# Changes to a minibinder against a Paenibacillus MarR-type protein

The target is an HTH marR-type domain-containing protein from Paenibacillus.

Target sequence: MPLTSPQEFLGFLLGSTHRRISNAFARVLKPYDITPEQWSILLMICDREGINQKEVAAAAAKDQPTTARIVELLQKKGFIHKTMSPTDRRAFQLYATETGKSLIKRTVSLEQQTIAAAVNGLRPEQIEDLRSMLELIYHNTGNTHQE

Starting binder sequence: MDKYLEALLNTDDEDLSSIASIVLAYRNGASPEELEALAKKFADIRPMDKKERQIIFNEYRAKGYSSAASIVYALVEGYHDLGDYAEQIKALIQ

A model of the two together, with the target as the first chain:
């Protein structure tokens, strides 16, 4: 295993750990024809009906072309639909279909089980501490994009 | 060969080393058929969507990239979990 500075190793570890968790979730999602990334965006749309693609991109910390592809795929799969904004004919509001809502309901426990397995051995206070630390790191990197 | 590509090939992260190996195969003149087989093997066990890879491939082809390059770009861009590595790895394809 290559050794680098503590900060470089942390960044590497965060990325590698995320990919391993995502791969585990992808395996259990395989029968549902949805990737973890698509699943996360579908859940976001379920939670914030009427959200537009720009808002999805911002909330998911993704570039807009990548977001547009995922939204198009979710629409093609029948999980979401678009409604034209009454105030901006070039903006679409995104809504989950009944199929998309049903998919989330049937799979939320699989996401929870994947995360529970990933954090096995951590106490509840350690999990809360980890969440807080990750939120701080998330906000620090978000400020770079606003400047 | 770039030192960065060499570093990726030797990392303990199988995702990074495997995708770096495909970039190396591309640089060594692997055929589009060989590259697609490698890309499929990589993608089949990862959170990647075949339809999305096809869309990205078509986008690169429309910009004038070769089939071989477009396969590798689509693999890198279609694997959303690469983070900052995605842009760094795409620079190695040029």
């Amino acid at each position: 295993m290559p050794l680098t500075s503590p900060q470089e190793f942390l960044g590497f570890l965060l990325g590698s750990t995320h990919r391993r968790i995502s791969n585990a979730f992808a395996r259990v999602l395989k029968p549902y024809d949805i990737t973890p990334e698509q699943w996360s965006i579908l859940l976001m749309i379920c939670d914030r009906e009427g959200i537009n693609q720009k808002e999805v991109a911002a909330a998911a910390a993704k570039d807009q072309p990548t977001t547009a592809r995922i939204v198009e795929l979710l629409q093609k799969k029948g999980f979401i639909h678009k409604t034209m904004s009454p105030t901006d004919r070039r903006a679409f509001q995104l809504y989950a279909t009944e199929t998309g809502k049903s998919l989330i309901k049937r799979t939320v426990s699989l996401e929870q089980q994947t995360i529970a397995a990933a954090v096995n051995g951590l106490r509840p206070e350690q999990i809360e501490d980890l969440r807080s630390m990750l939120e701080l790191i998330y906000h620090n990197t978000g400020n770079t994009h606003q400047e | 060969m770039d030192k960065y590509l060499e570093a990726l090939l030797n990392t303990d992260d199988e995702d990074l080393s495997s995708i770096a190996s495909i970039v190396l195969a591309y640089r060594n003149g692997a055929s589009p058929e060989e590259l697609e087989a490698l890309a499929k093997k990589f993608a089949d066990i990862r959170p990647m969507d075949k339809k999305e890879r096809q869309i990205i491939f078509n986008e690169y082809r429309a910009k004038g990239y070769s089939s071989a390059a477009s396969i590798v770009y689509a693999l890198v861009e279609g694997y959303h979990d690469l983070g900052d590595y995605a842009e760094q790895i795409k620079a190695l394809i040029q």

All structures and effects on binding described here are computed predictions, not measurements.

## D81K

With D81K, the design is expected to be a much weaker binder than the starting sequence, which serves as the reference. The binder's loop residue D81 hydrogen bonds to target H18 and S22 and lies against target R19, with which it also shares a backbone hydrogen bond. The lysine variant cannot be placed reliably on the target. A long, positive side chain probably fits poorly beside R19.

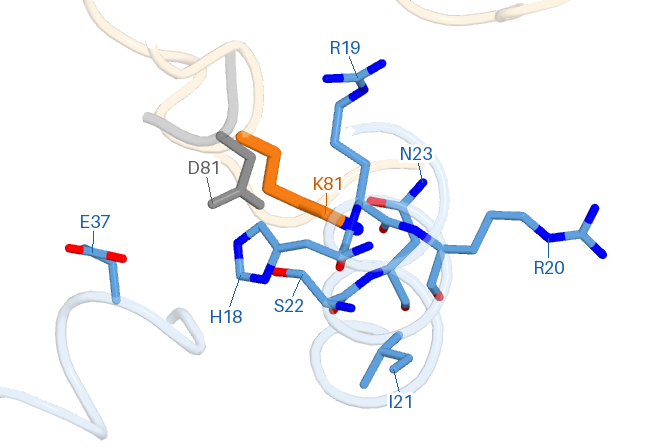
D81K laid onto the reference pose, with the old side chain in gray, the new one in orange and target residues, including H18, R19, S22 and E37, in blue. The close-ups each come from a single predicted structure, whose polar contacts are dashed; the text goes by what most predictions agree on, which may be fewer bonds.

## E52M

The predicted effect of E52M is strongly negative. In the reference, E52 of binder helix 4 rests against target L73. Methionine might seem a natural partner for leucine, yet no dependable binding arrangement emerges. This suggests that the glutamate's charge matters here, near target R69.

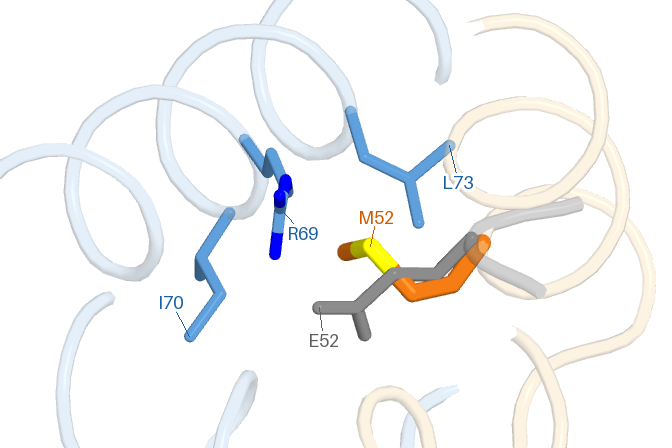
E52M with target R69, I70 and L73.

## I55V

Shortening a helix 4 side chain with I55V is expected to give a weaker binder. Isoleucine touches target R69, whereas valine, one carbon smaller, keeps no consistent contact. Binder E52 gains a salt bridge to R69 and binder H80 a hydrogen bond to target E37, but these apparently do not make up for the lost packing.

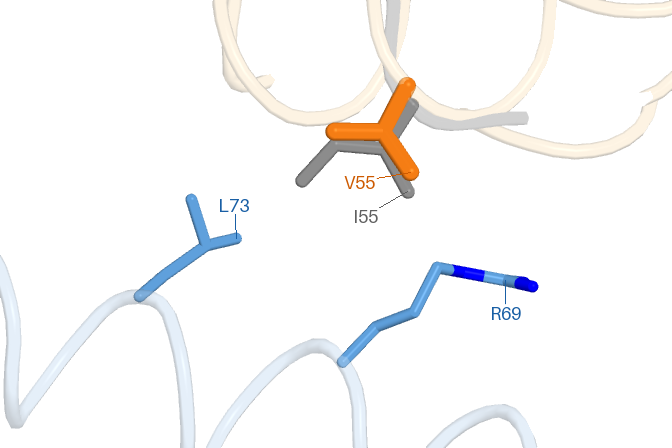
I55V with target R69 and L73.

## E59T

For E59T, the predicted effect is neutral, and the reference is kept. Threonine gives up the salt bridge between this helix 4 position and target R69, while binder E52 comes into contact with R69 and forms one of its own. Since binder E77 also pairs with that arginine, other acidic groups may cover the loss.

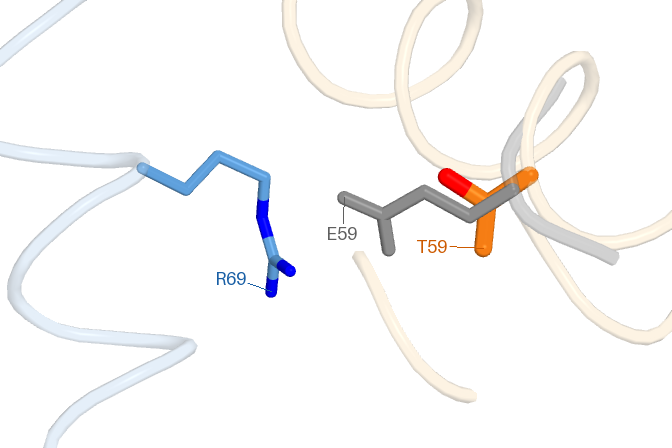
E59T beside target R69.

## D81S

The D81S variant is expected to be a stronger binder and becomes the reference. Serine stays against target R19 but gives up the aspartate's hydrogen bonds. It also removes a negative charge close to target E37, and relief of that repulsion may outweigh the lost bonds. Taken with D81K, the result points to a preference for a small, neutral residue.

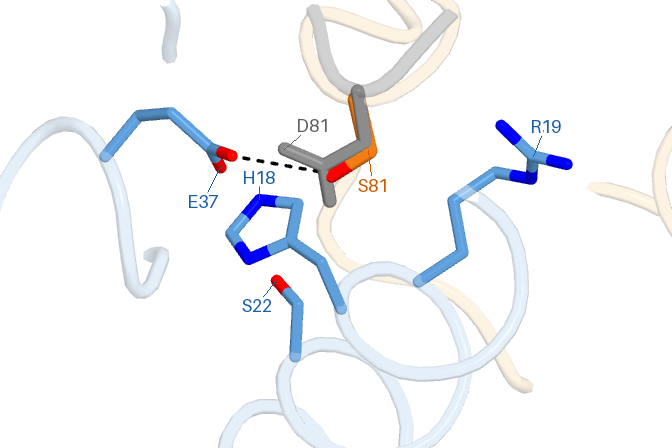
D81S among target H18, R19, S22 and E37.

## E52W

Introducing E52W into the new reference has a large negative predicted effect. The glutamate now lies against both R69 and L73 of the target, while the tryptophan variant has no trustworthy placement. As with methionine, the missing charge is a plausible cause, and the bulky ring may add to the cost.

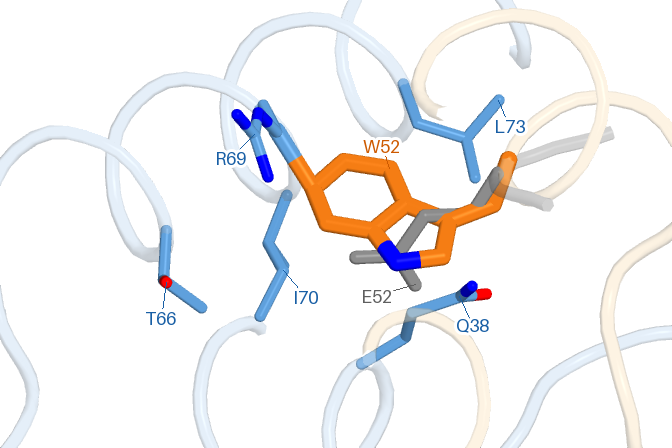
E52W with target Q38, T66, R69, I70 and L73.

## D49S

D49S is expected to make a far weaker binder. From its loop, binder D49 hydrogen bonds to target Q38 and forms a salt bridge with target K77, although it also sits near the like charge of target D33. With serine, the arrangement of the complex becomes uncertain. Unlike D81, this aspartate seems to contribute more through its bonds than it costs in repulsion.

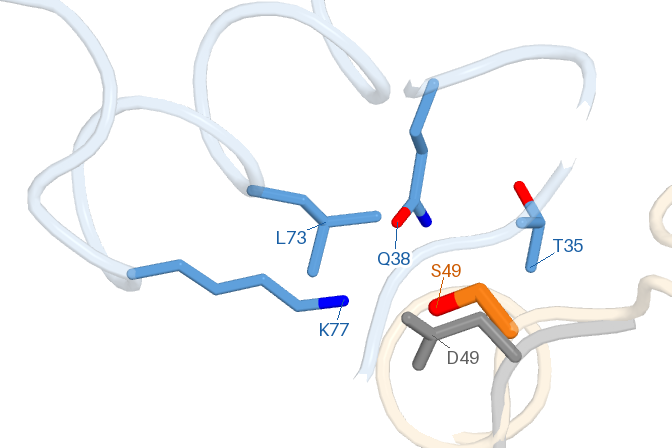
D49S laid onto the reference pose, with target T35, Q38, L73 and K77.

## D15L

In binder helix 2, D15L has a strongly negative predicted effect. Leucine still touches target R19 but cannot reproduce the aspartate's salt bridge to it or its hydrogen bond to target N23. Binder Y79 and S81 also lose contact with R19, and binder P47 with target P36. New contacts from binder D13 and R46 do not compensate, which suggests that the site needs polar pairing as well as packing.

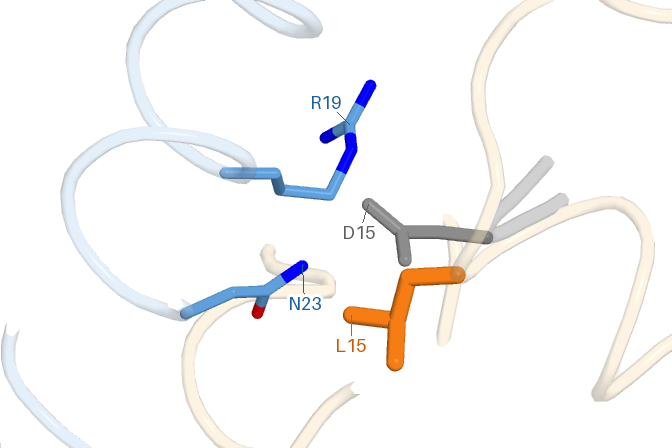
D15L with target R19 and N23.

## D49W

A much weaker binder is expected from D49W. Tryptophan removes the carboxylate that engages target Q38 and K77, and the variant finds no reliable position on the target. Because a small and a large replacement both fare badly, loss of the acidic group is a likelier explanation than size alone.

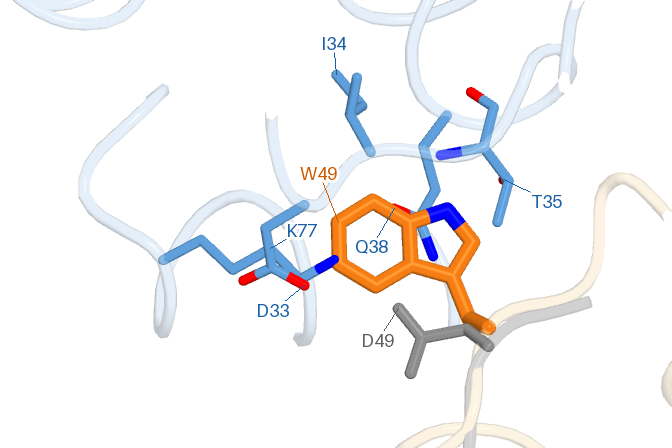
D49W laid onto the reference pose, with target D33, I34, T35, Q38 and K77.

## D13Y

The predicted effect of D13Y is large and negative. The binder's loop residue D13 touches target F12, hydrogen bonds to target S16 and forms a salt bridge with target R19. Tyrosine could in principle stack with F12, but no convincing complex results. The aspartate's compact polar interactions probably help anchor this loop.

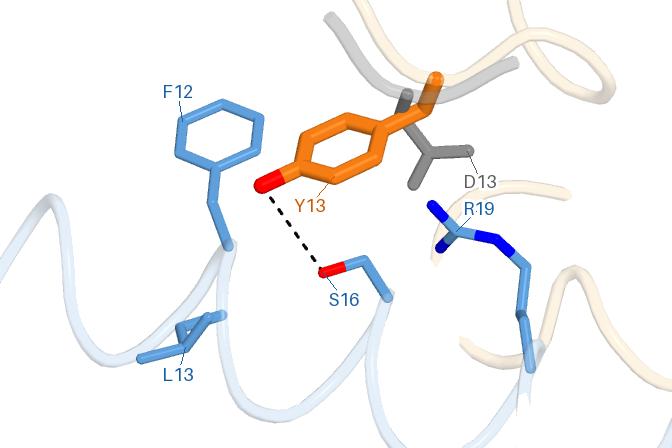
D13Y with target F12, L13, S16 and R19.

## I55M

I55M is expected to leave binding about the same and is not carried forward. In the current reference, isoleucine contacts target R69 and L73; methionine keeps both and also reaches target E72. Alongside I55V, this suggests that the position needs enough length to meet the target but gains little from more.

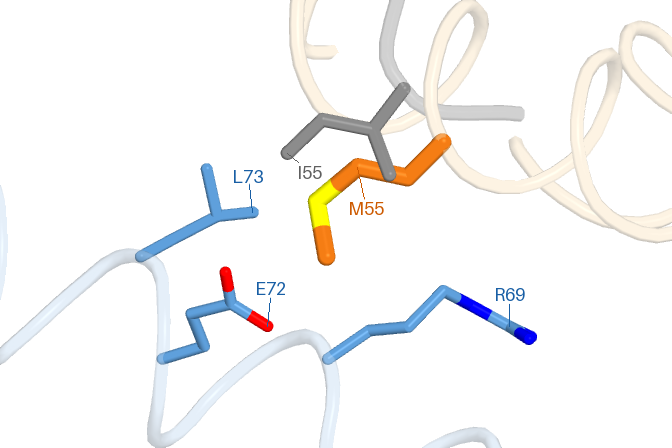
I55M with target R69, E72 and L73.

## P47N

P47N has a positive predicted effect and joins D81S in the reference. The loop proline lies against target S22, N23, A26 and P36. Asparagine instead touches target A26 and K30 and hydrogen bonds to the backbone of A26, which a proline side chain cannot do. Binder S81 gains a backbone hydrogen bond with target R19, while binder D15 loses its salt bridge to that residue. The new hydrogen bonds may account for the improvement.

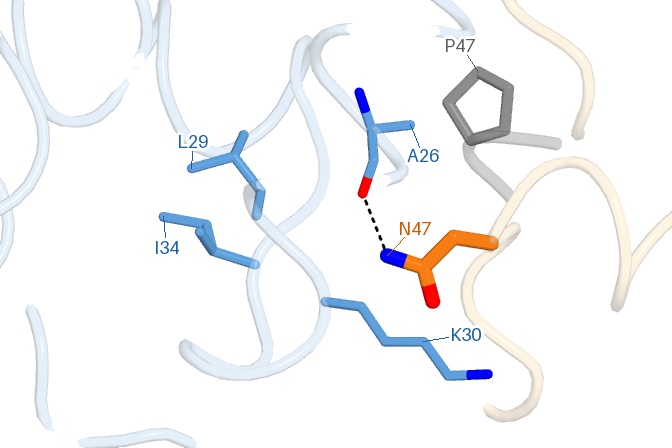
P47N with the old binder laid onto the new pose, near target A26, L29, K30 and I34.

## E52D

The E52D variant is expected to be a weaker binder. Locally the change looks attractive: aspartate keeps the charge and the contact with target L73, and adds a hydrogen bond to target Q38 and a salt bridge to target K77. However, the binder shifts. Its D49 comes close to the like-charged target D33, and its D13 loses hold of target F12, S16 and R19. The shorter side chain seems to gain its new partners at the expense of an anchor elsewhere.

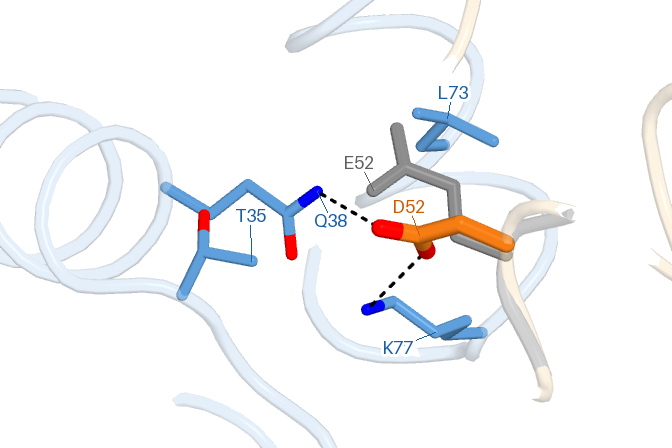
E52D with the old binder laid onto the new pose, near target T35, Q38, L73 and K77.

## K51D

Reversing a charge with K51D is expected to give a stronger binder, and the reference now carries it along with P47N and D81S. The lysine, in binder helix 4, only grazes target L73, whereas aspartate forms a salt bridge with target K76. Binder S81 loses a hydrogen bond to target S22, but the better charge match with this basic patch probably outweighs that.

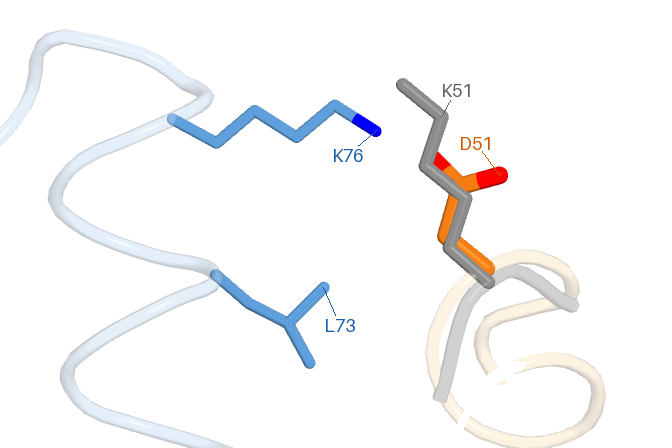
K51D with target L73 and K76.

## E52L

With E52L, the predicted effect is strongly negative. Leucine keeps the contact with target L73 and adds one with target R69, while binder I55 loses its own contact with R69 and binder S81 regains its hydrogen bond to target S22. These modest differences do not explain so large a drop. What leucine shares with methionine and tryptophan is a hydrophobic side chain in place of an acid, so charge is again the likely factor.

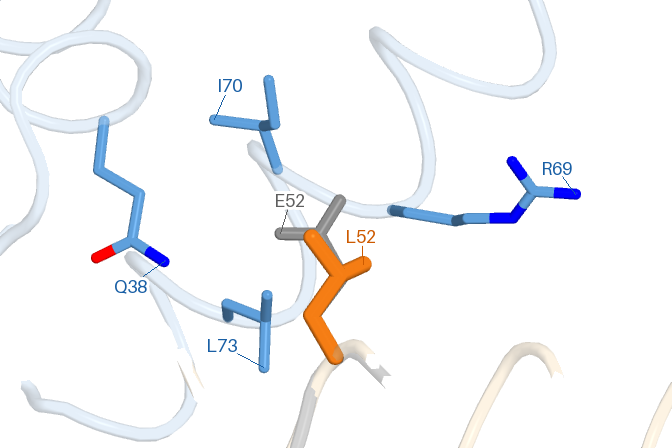
E52L with target Q38, R69, I70 and L73.

## H80D

A weaker binder is expected from H80D. Both side chains at this binder loop position touch target E37, but aspartate brings a negative charge next to it. Repulsion is the probable cost, even though binder S81 recovers its hydrogen bond to target S22. This agrees with the benefit of removing the neighbouring acid in D81S.

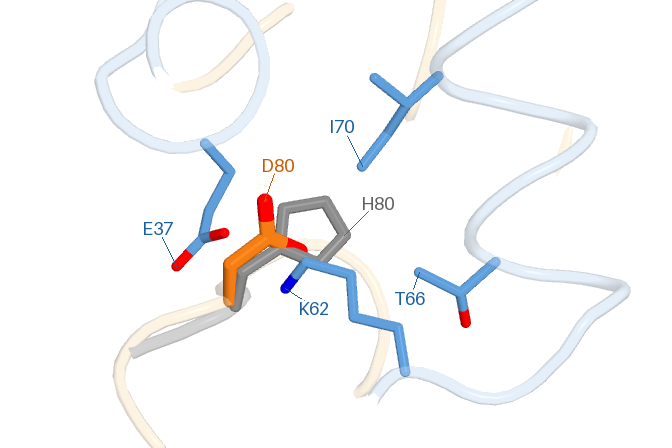
H80D with target E37, K62, T66 and I70.

## K3E

K3E has essentially no predicted effect, so the reference stands. Neither lysine nor glutamate at this position in binder helix 1 makes lasting contact with the target. Added negative charge appears to help only where it meets a suitable partner.

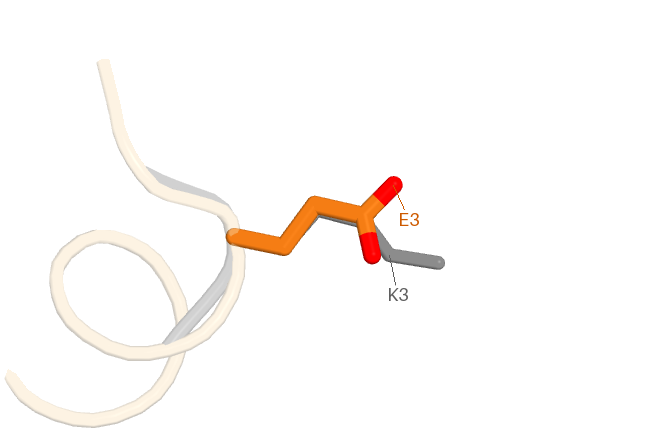
K3E, with no target residue close enough to be drawn.

## Y4L

The Y4L variant is expected to bind about as well as the reference and is not adopted. The helix 1 tyrosine touches target M1, a contact that leucine does not maintain, and binder S81 gains a hydrogen bond to target S22. The contact with M1 probably contributes little.

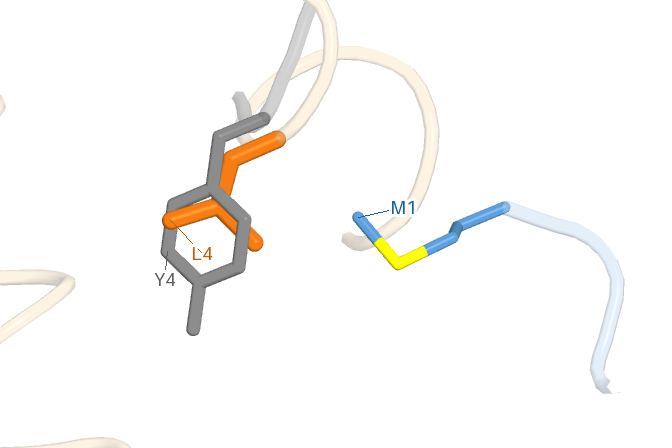
Y4L beside target M1.

## The design with P47N, K51D and D81S

The best design combines P47N, K51D and D81S. It is expected to be a much stronger binder than the starting design, and its interface is predicted with confidence.

Final binder sequence: MDKYLEALLNTDDEDLSSIASIVLAYRNGASPEELEALAKKFADIRNMDKDERQIIFNEYRAKGYSSAASIVYALVEGYHSLGDYAEQIKALIQ

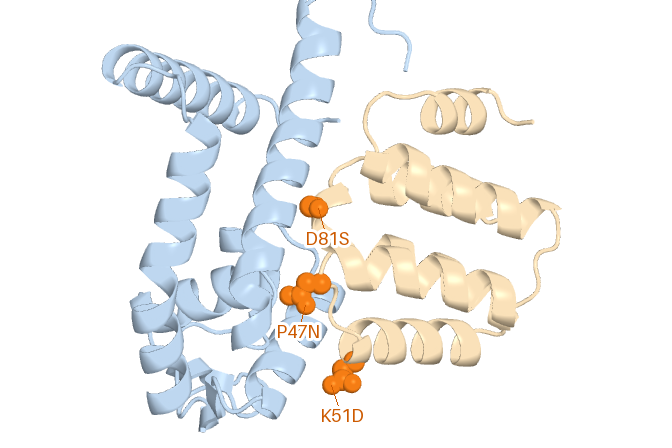
The final complex, with the target in pale blue, the binder in pale orange and the side chains changed by P47N, K51D and D81S as orange spheres.

The predictions favor acidic binder residues facing two basic regions of the target. In the first, binder D13 and D15 both pair with target R19 in the final complex and hydrogen bond to target S16 and N23, respectively. In the second, binder D49 engages target Q38 and K77, and binder D51 pairs with target K76. Nearby, binder position 52 favors glutamate over every replacement tried, even aspartate. Binder position 55 suits a hydrophobic side chain long enough to reach target R69 and L73, such as isoleucine or methionine.

Elsewhere, the predictions favor neutral polar residues: asparagine at binder position 47 to bond with the backbone of target A26, and serine at binder position 81 beside target R19. Binder positions 3, 4 and 59 tolerate the changes tried. The predictions argue against removing the acids at binder positions 13, 15, 49 and 52, shortening 55, putting lysine at 81, or placing a negative charge at 80 or 81, next to target E37.